User: The target is small ribosomal subunit protein bS20 from Alphaproteobacteria: MANHSATEKSIRKTATRTQHRRSLMSAVKTSVRQFQESLASGNKEKLEKTHKNMQSQLMKAAKKNLMHKNTVSRKIARLTKKLKSSV

The starting antibody Fv is: VH: EVQLVESGGGLVQPGGSLRLSCAASGYTFSDYPIHWVRQAPGKGLEWIGGIEPESEVPIFSPKFKGRFTISADTSKNTAYLQMNSLRAEDTAVYYCARTARGYAEDYWGQGTLVTVSS VL: DIQMTQSPSSLSASVGDRVTITCRASSSSSSLEVHWYQQKPGKAPKLLIYSTSRLQSGVPSRFSGSRSGTDFTLTISSLQPEDFATYYCQQNLSGRTFGQGTKVEIK

Co-folded model of the target and the binder:
């Protein structure tokens, strides 16, 4: 009866949330790599753009509980220090 | 004093491989990117690629992507250029250089010669 | 990638002359900056000017750099015998591309 139907709805909801969280983490990983590539190139315009995007993606991940806020804060601080070395 | 010293150049047959090393000293290696630039005899400078040493994230000129790889070992203060499937046109002096905070290469090694010949 | 067309390819000048070398960029981006290197025979390139007009430490003040539109210029205000070399411009806004080089010969 309703117990089997409710379980199927719960499985679909979990699958949708799992795919959304994977997409967000993929965006975080891409943003970090793009910033790191910009650090290698030393392109000032790309550094500014990729740094801003990386901060945004990391903070979004913290807000969505994909990463702990303290982990995000330390990661942003470390990577931002690399930007100042490049300037 | 900042120093960069390339090594590993030499004579190699077409189709062969070589790994070049760029040993750095006199500064904090992980703070500055390293770039590889080559110069064929009597020709101009040609950028190959570079690396952010701490993350080990490389970038490449499209011309060299696939045949050449770049790596770094921060415990040894050394960057590497792995060159595969070498051709006669790869004959050049290979330089490594540090990218400064102004985005220019402010310190260069003296270069290592790679000769690709039968 | 942004192309840098360097001119002249070579020049001959006397000690004391004012020498001008130009690199023309294929892009008009306001973010574009150009670096200048000197290379003597058998030696590695040496940075002279970075970020278009900033003099590298230890480089004589007779060297200067400027931009007008898509033209970037290296100027040697009073050529000295030690300035015999090949000069290269470089951009890194899109790719990292060098000009073809300008060989400066002293008369």
């Amino acid at each position: 009866m309703a117990n089997h139907s409710a379980t199927e709805k719960s499985i679909r909801k979990t699958a949708t949330r799992t795919q959304h969280r994977r997409s967000l983490m993929s965006a975080v990983k891409t943003s970090v790599r793009q910033f790191q590539e910009s650090l290698a190139s030393g392109n000032k315009e790309k550094l500014e753009k990729t740094h801003k995007n990386m901060q945004s993606q990391l903070m979004k991940a913290a807000k969505k509980n994909l990463m702990h806020k303290n982990t995000v804060s330390r990661k942003i601080a470390r990577l931002t220090k690399k930007l100042k070395s490049s300037v | 004093e900042v120093q960069l010293v390339e090594s590993g150049g030499g004579l190699v047959q077409p189709g062969g491989s070589l790994r070049l090393s760029c040993a750095a000293s006199g500064y904090t290696f992980s703070d500055y990117p390293i770039h590889w630039v080559r110069q064929a005899p009597g020709k101009g400078l040609e950028w190959i690629g570079g690396i952010e040493p701490e993350s080990e994230v490389p970038i490449f000129s499209p011309k060299f992507k696939g045949r050449f790889t770049i790596s770094a070992d921060t415990s040894k203060n050394t960057a590497y250029l792995q060159m595969n499937s070498l051709r006669a046109e790869d004959t050049a002096v290979y330089y490594c250089a540090r990218t400064a905070r102004g985005y220019a290469e402010d310190y260069w090694g003296q270069g290592t010669l790679v000769t690709v010949s039968s | 990638d942004i192309q840098m067309t360097q001119s002249p390819s070579s020049l001959s000048a006397s000690v004391g002359d004012r020498v001008t070398i130009t690199c023309r960029a294929s892009s008009s981006s306001s973010s574009l900056e150009v670096h200048w290197y000197q290379q003597k025979p058998g030696k590695a390139p040496k940075l002279l000017i970075y970020s278009t007009s900033r003099l590298q430490s230890g480089v004589p003040s007779r060297f200067s750099g400027s931009r007008s539109g898509t033209d970037f210029t290296l100027t040697i205000s009073s050529l000295q015998p030690e300035d015999f070399a090949t000069y290269y411009c470089q951009q890194n806004l899109s790719g990292r591309t060098f000009g073809q080089g300008t060989k400066v010969e002293i008369k």

How does it sit?

Reply: All structures and binding outcomes here are computed predictions, not measurements. Numbering runs sequentially along each chain; H: and L: mark heavy and light chain residues, and target residues have no prefix.

In CDR-H2, H:Glu52 and H:Glu54 form salt bridges with Lys82, the latter also with Arg78. H:Tyr103 in CDR-H3 rests against Gly42, Leu47 and Ser86. H:His35, L:Arg96 and L:Leu93 hydrogen-bond to Ala40, Ser41 and Asn43, respectively.

User: Does H:S55D + H:G102I + L:N92R enhance affinity over this parent?

Reply: No, predicted affinity is greatly diminished. Originally, H:Ser55 touches Gln36, while H:Gly102 and L:Asn92 only graze the target. The variant cannot be placed reliably, so contacts cannot explain the loss.

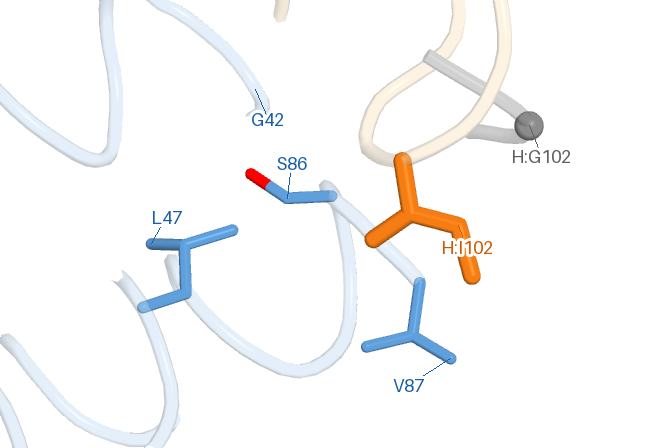
H:G102I overlaid on the parent's pose near Ser86 and Val87, with the old side chain gray, the new orange and target residues blue. Dashes in these pictures mark polar contacts in a single prediction; the discussion ignores those that don't recur across predictions.

User: Would H:T99P + H:Y103F + L:L93Y loosen the grip?

Reply: No, the modelled grip tightens greatly, and this becomes the parent. Without the hydroxyl, H:Phe103 also reaches Leu39 and Leu83, plausibly suiting that nonpolar patch. L:Tyr93 trades the Asn43 bond for packing against Lys44 and Glu45 and a backbone bond to Glu45. L:Glu33 gains a Lys44 salt bridge, while H:Pro99 makes no lasting contact. No substitution can be credited alone.

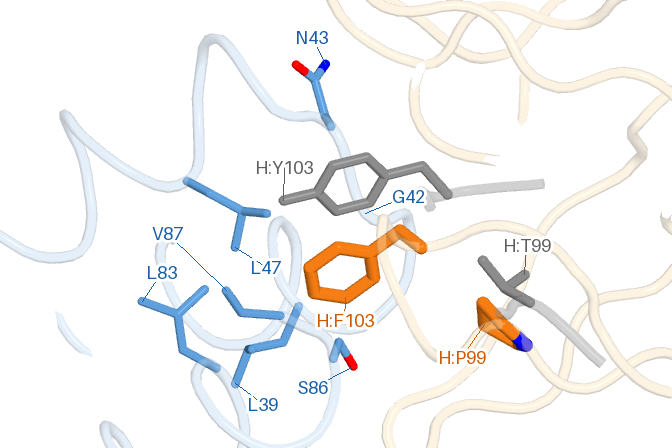
H:Y103F + H:T99P, with Leu39, Leu47 and Leu83.

User: How would H:G50T + H:E52P + H:F103R change engagement?

Reply: It sharply weakens predicted engagement. H:Thr50 meets Ala40, but H:Pro52 loses the Lys82 salt bridge, H:Arg103 keeps only Ser86, and the binder shifts. A charged side chain probably suits the leucine patch poorly.

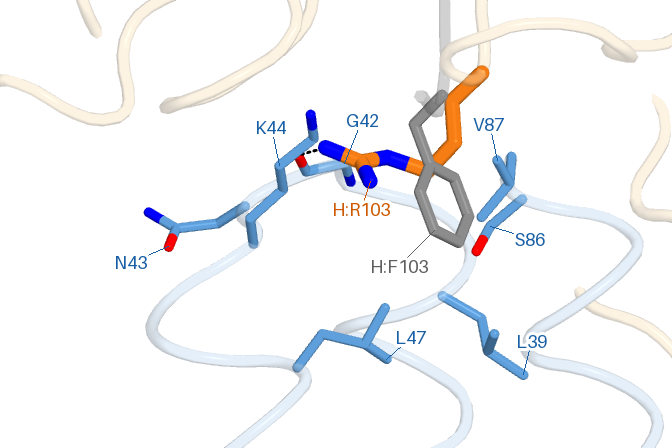
H:F103R, with Leu39, Leu47 and Ser86.

User: Is binding lost with H:V57T + H:P58A + H:E105Y + L:E33D?

Reply: No, predicted binding improves, making this the parent. H:Thr57 still touches Gln36 and Glu37, L:Asp33 still pairs with Lys44, and H:Ala58 and H:Tyr105 make no stable contact. The benefit may be indirect: H:Ser30 switches its hydrogen bonding from Lys82 to Arg78, and H:Asp31 gains an Arg78 salt bridge.

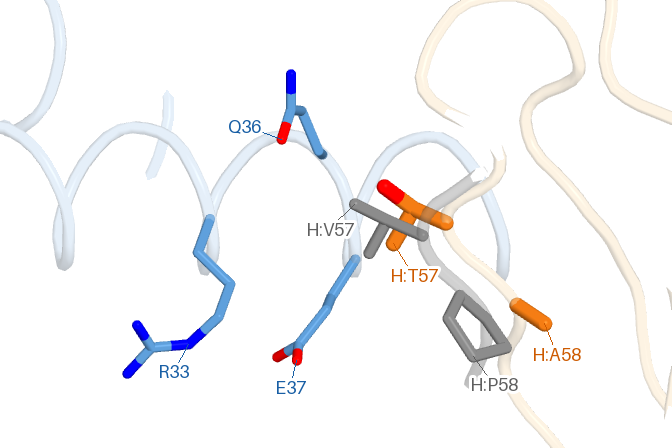
H:V57T + H:P58A, with Arg33, Gln36 and Glu37.

User: What happens to affinity with H:S55A + H:R101S + L:S31K + L:D33E?

Reply: Computed affinity falls steeply. H:Ala55 and L:Glu33 keep their partners, and L:Lys31 swaps a Lys44 backbone bond for a Glu48 salt bridge. However, H:Ser101 loses the backbone bond to Ser86, and H:Ser30 and H:Asp31 release Arg78, which may outweigh the new charge pair.

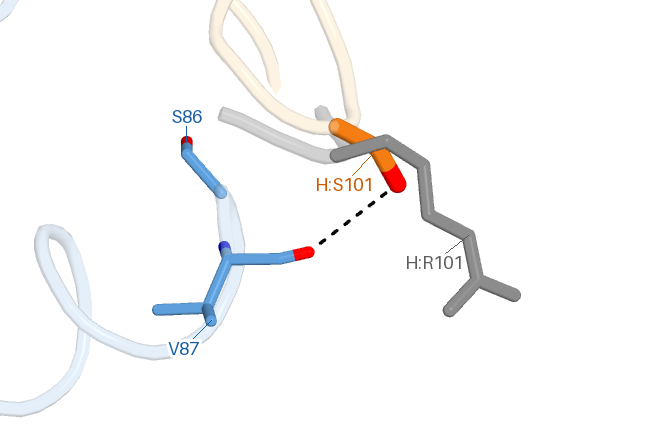
H:R101S, with Ser86 and Val87.

User: Does H:I51A + H:E54L + H:A100G + L:D33E enhance affinity?

Reply: No, expected affinity is much diminished. Uncharged H:Leu54 cannot keep the salt bridges to Arg78 and Lys82, a likely cost, and CDR-H1 also releases Arg78. Contacts at the other substituted positions change little.

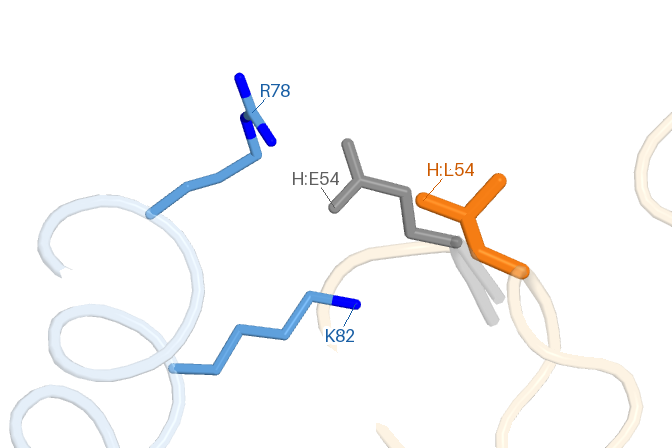
H:E54L, with Arg78 and Lys82.

User: Would H:H35F + H:S55Q + H:F103S loosen the grip?

Reply: Yes, the predicted grip loosens greatly. H:Ser103 still bonds to Ser86 but appears too small to cover Leu47 and Leu83. H:Phe35 lacks histidine's polar nitrogens and loses the bond to Ala40's backbone. H:Gln55 stays against Gln36.

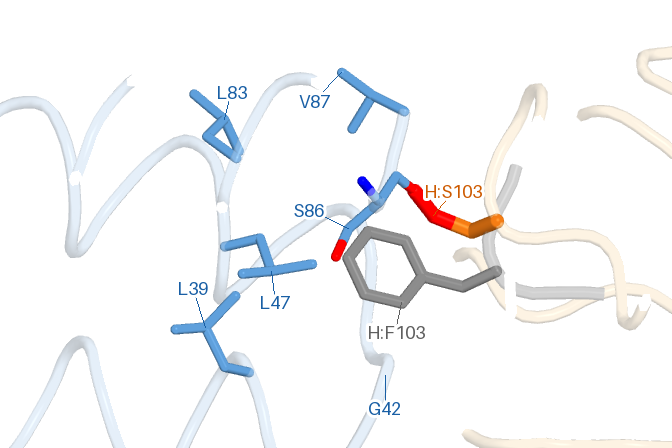
H:F103S, with Leu47, Leu83 and Ser86.

User: How would H:P33A + H:A100G + L:D33E change engagement?

Reply: It weakens modelled engagement severely. Both heavy chain positions only skim the target before and after, and L:Glu33 retains Lys44. Elsewhere, the H:Asp31–Arg78 and H:Pro99–Ser86 links disappear. Removing proline and adding glycine may make the loops too flexible.

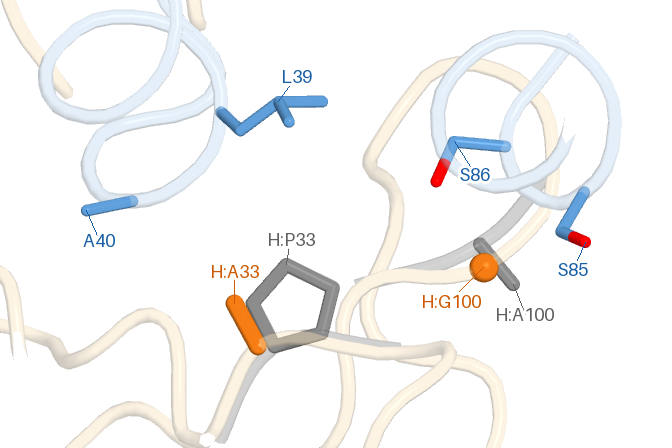
H:P33A + H:A100G, with Leu39, Ala40 and Ser86.

User: Is binding lost with H:S30V + H:A100H + L:N92S?

Reply: Yes, predicted binding declines sharply. H:Val30 trades Arg78 for Lys82, and L:Ser92 drops asparagine's bond to Gly42. H:His100 gains a bond to Ser85, but both its neighbours lose theirs to Ser86, suggesting that its bulk disturbs CDR-H3.

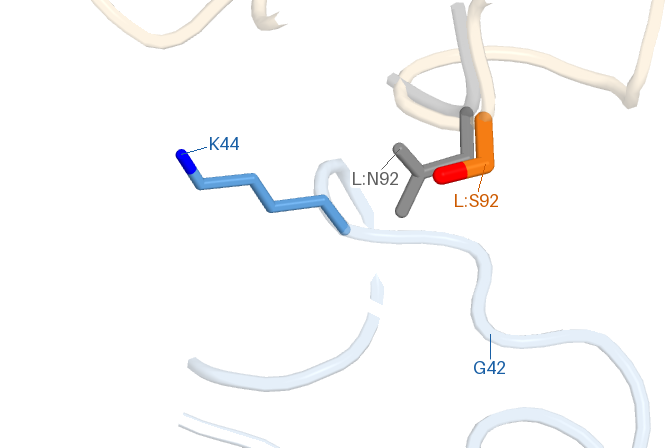
L:N92S, with Gly42 and Lys44.

User: What happens to affinity with H:S30L + H:G50D + H:E54D?

Reply: Predicted affinity falls a long way. H:Leu30 leaves Arg78, and H:Asp50 brings a charge against Ser41. H:Asp54 loses both salt bridges, perhaps because aspartate is one carbon shorter than glutamate.

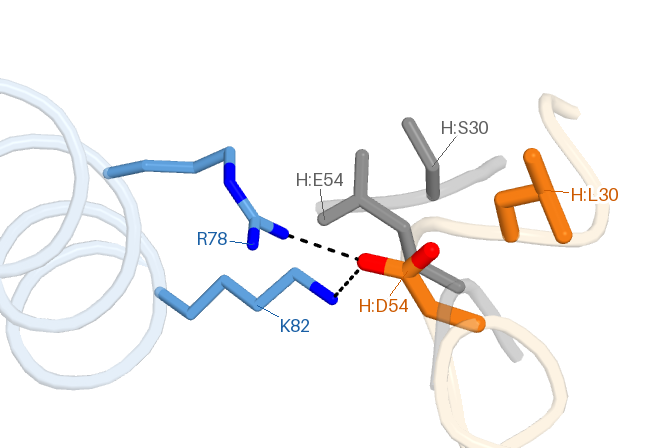
H:E54D + H:S30L, with Arg78 and Lys82.

User: Does H:E56G + H:T57V + L:L32I + L:Q56E enhance affinity?

Reply: No, computed affinity is comparable, so the parent stays. H:Val57 touches Gln36 and Glu37 just as the similarly shaped threonine does. The other positions have no persistent target contact either way.

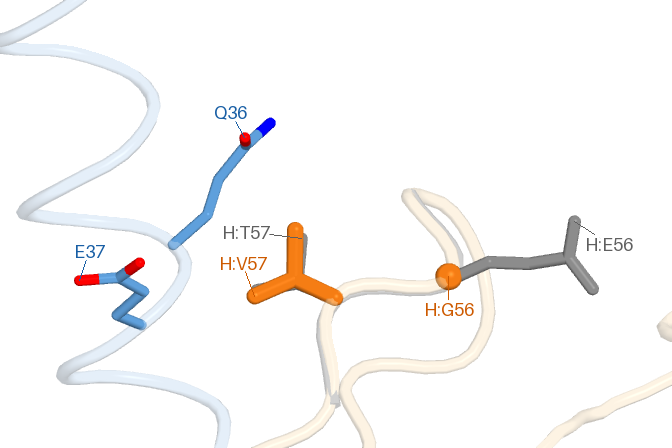
H:T57V + H:E56G, with Gln36 and Glu37.

User: Would H:S30N + H:F103W + L:S94R loosen the grip?

Reply: Yes, the modelled grip is far looser, despite a new L:Arg94–Glu45 salt bridge. H:Asn30 exchanges Arg78 for Lys82. H:Trp103 reaches Leu39 but loses Leu83 and the Ser86 backbone bond, so the larger ring may fit less well.

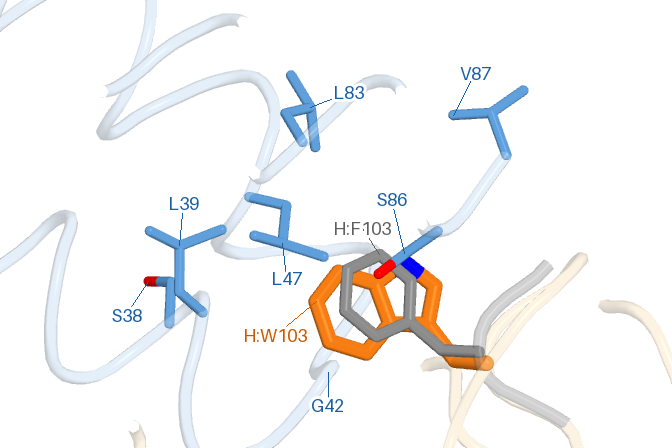
H:F103W, with Leu39, Leu83 and Ser86.

User: How would H:S30A + H:S55Y + L:Y93V + L:S94N change engagement?

Reply: It leaves predicted engagement about unchanged, and the parent stays. H:Ala30 gives up Arg78 for Lys82, while H:Tyr55 extends beyond Gln36 to Leu79 and Lys82, possibly compensating. L:Val93 preserves tyrosine's contacts, suggesting that a ring is unnecessary there, and L:Asn94 remains peripheral.

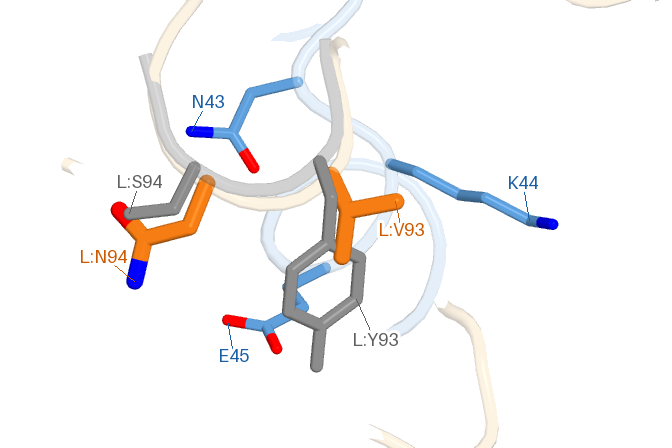
L:Y93V + L:S94N, with Asn43, Lys44 and Glu45.

User: Is binding lost with H:H35N + H:E54D + H:T57N?

Reply: Yes, computed binding declines greatly. H:Asn35 keeps the Ala40 bond but loses Ser41, and H:Asn57 adds a bond to Gln36. H:Asp54 reaches only Lys82, and CDR-H1 also lets go of Arg78, again suggesting that this arginine matters.

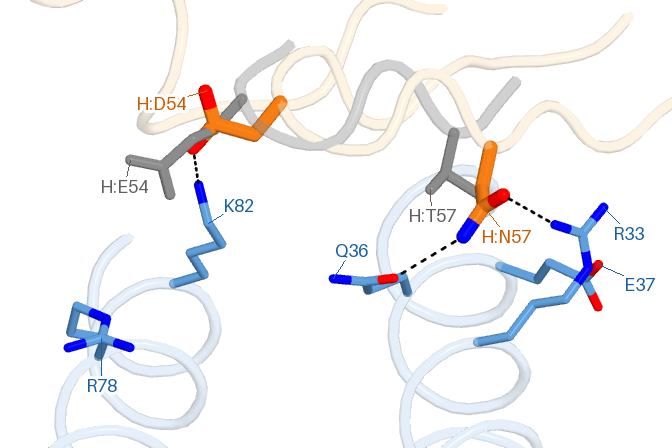
H:T57N + H:E54D, with Gln36, Arg78 and Lys82.

User: What happens to affinity with H:D31F + H:G50S + H:E54V + H:S55H?

Reply: Expected affinity drops sharply. Replacing two acids with nonpolar residues removes their salt bridges to Arg78, Lys81 and Lys82, probably the main cost. H:Ser50 and H:His55 merely brush the target.

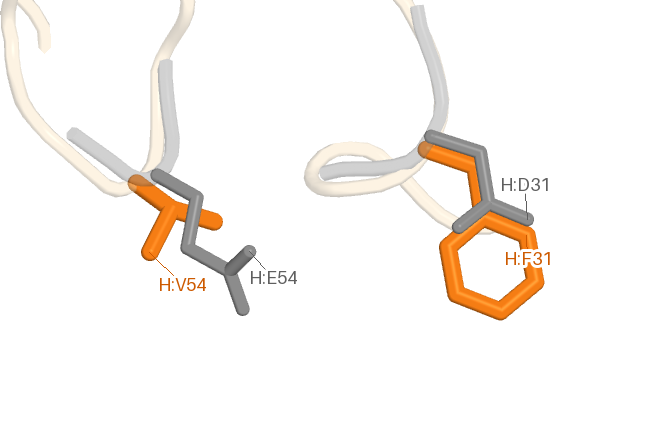
H:D31F + H:E54V, with the parent overlaid on the new pose and no target residue near enough to draw.

User: Does H:T57V + H:A100G + H:F103Y + H:Y105E enhance affinity?

Reply: No, predicted affinity is diminished. H:Tyr103 hydrogen-bonds to Leu83's backbone instead of packing against that residue, and loses the Ser86 backbone bond. Its hydroxyl may unsettle the ring's fit. The other substituted positions change their contacts little, though CDR-H1 releases Arg78.

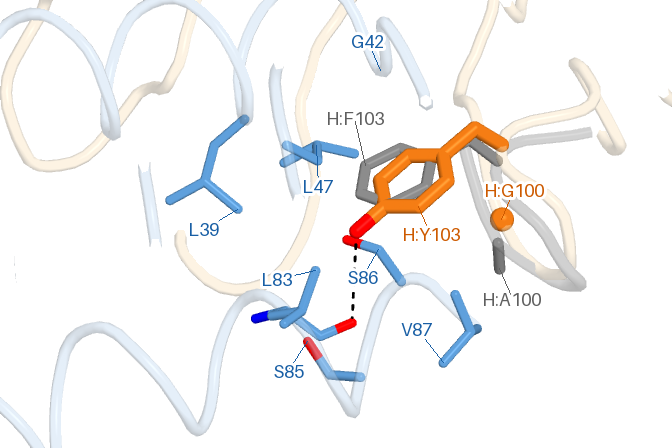
H:F103Y + H:A100G, with Leu47, Leu83 and Ser86.

User: Would H:P99I + H:F103Y + L:Y93S loosen the grip?

Reply: Yes, the predicted grip loosens greatly. H:Ile99 loses the Ser86 bond, H:Tyr103 loses Leu83, and small L:Ser93 hardly reaches Lys44 and Glu45. Both CDR3 loops thus seem less firmly seated.

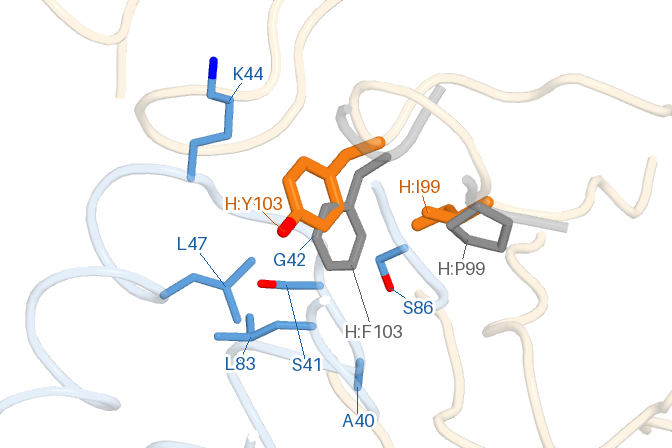
H:F103Y + H:P99I, with Gly42, Leu83 and Ser86.

User: Which design is best overall?

Reply: The one combining H:T99P + H:Y103F + L:L93Y with H:V57T + H:P58A + H:E105Y + L:E33D. It is predicted to bind far better than the start, with a confidently modelled interface.

Its sequence is: VH: EVQLVESGGGLVQPGGSLRLSCAASGYTFSDYPIHWVRQAPGKGLEWIGGIEPESETAIFSPKFKGRFTISADTSKNTAYLQMNSLRAEDTAVYYCARPARGFAYDYWGQGTLVTVSS VL: DIQMTQSPSSLSASVGDRVTITCRASSSSSSLDVHWYQQKPGKAPKLLIYSTSRLQSGVPSRFSGSRSGTDFTLTISSLQPEDFATYYCQQNYSGRTFGQGTKVEIK

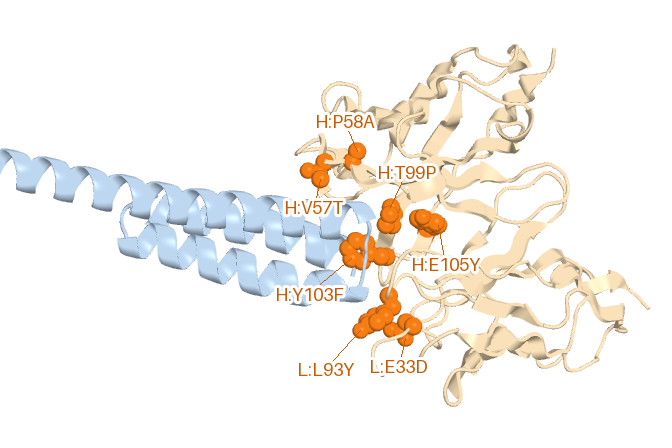
The final complex, with the target pale blue, the binder pale orange and side chains that differ from the start as orange spheres.

User: What does this target want from a binder?

Reply: The predictions favor acids facing Arg78, Lys81 and Lys82, namely H:Asp31, H:Glu52 and the long-reaching H:Glu54. They favor H:Phe103 against Leu47 and Leu83, with the backbone from H:Pro99 onward bonding to Ser86 and Val87. Along Ala40 to Glu45, they favor hydrogen bonds from H:His35, L:Asn92 and L:Arg96, the charge of L:Asp33, and a packing side chain such as L:Tyr93 or L:Val93.

Designs fare worse when they shorten or neutralize H:Glu54, make H:Phe103 polar or larger, or replace H:Ala100 with glycine or histidine. New salt bridges at the edge do not rescue designs that lose central contacts. Because the substitutions come in groups, each single-position preference remains an inference.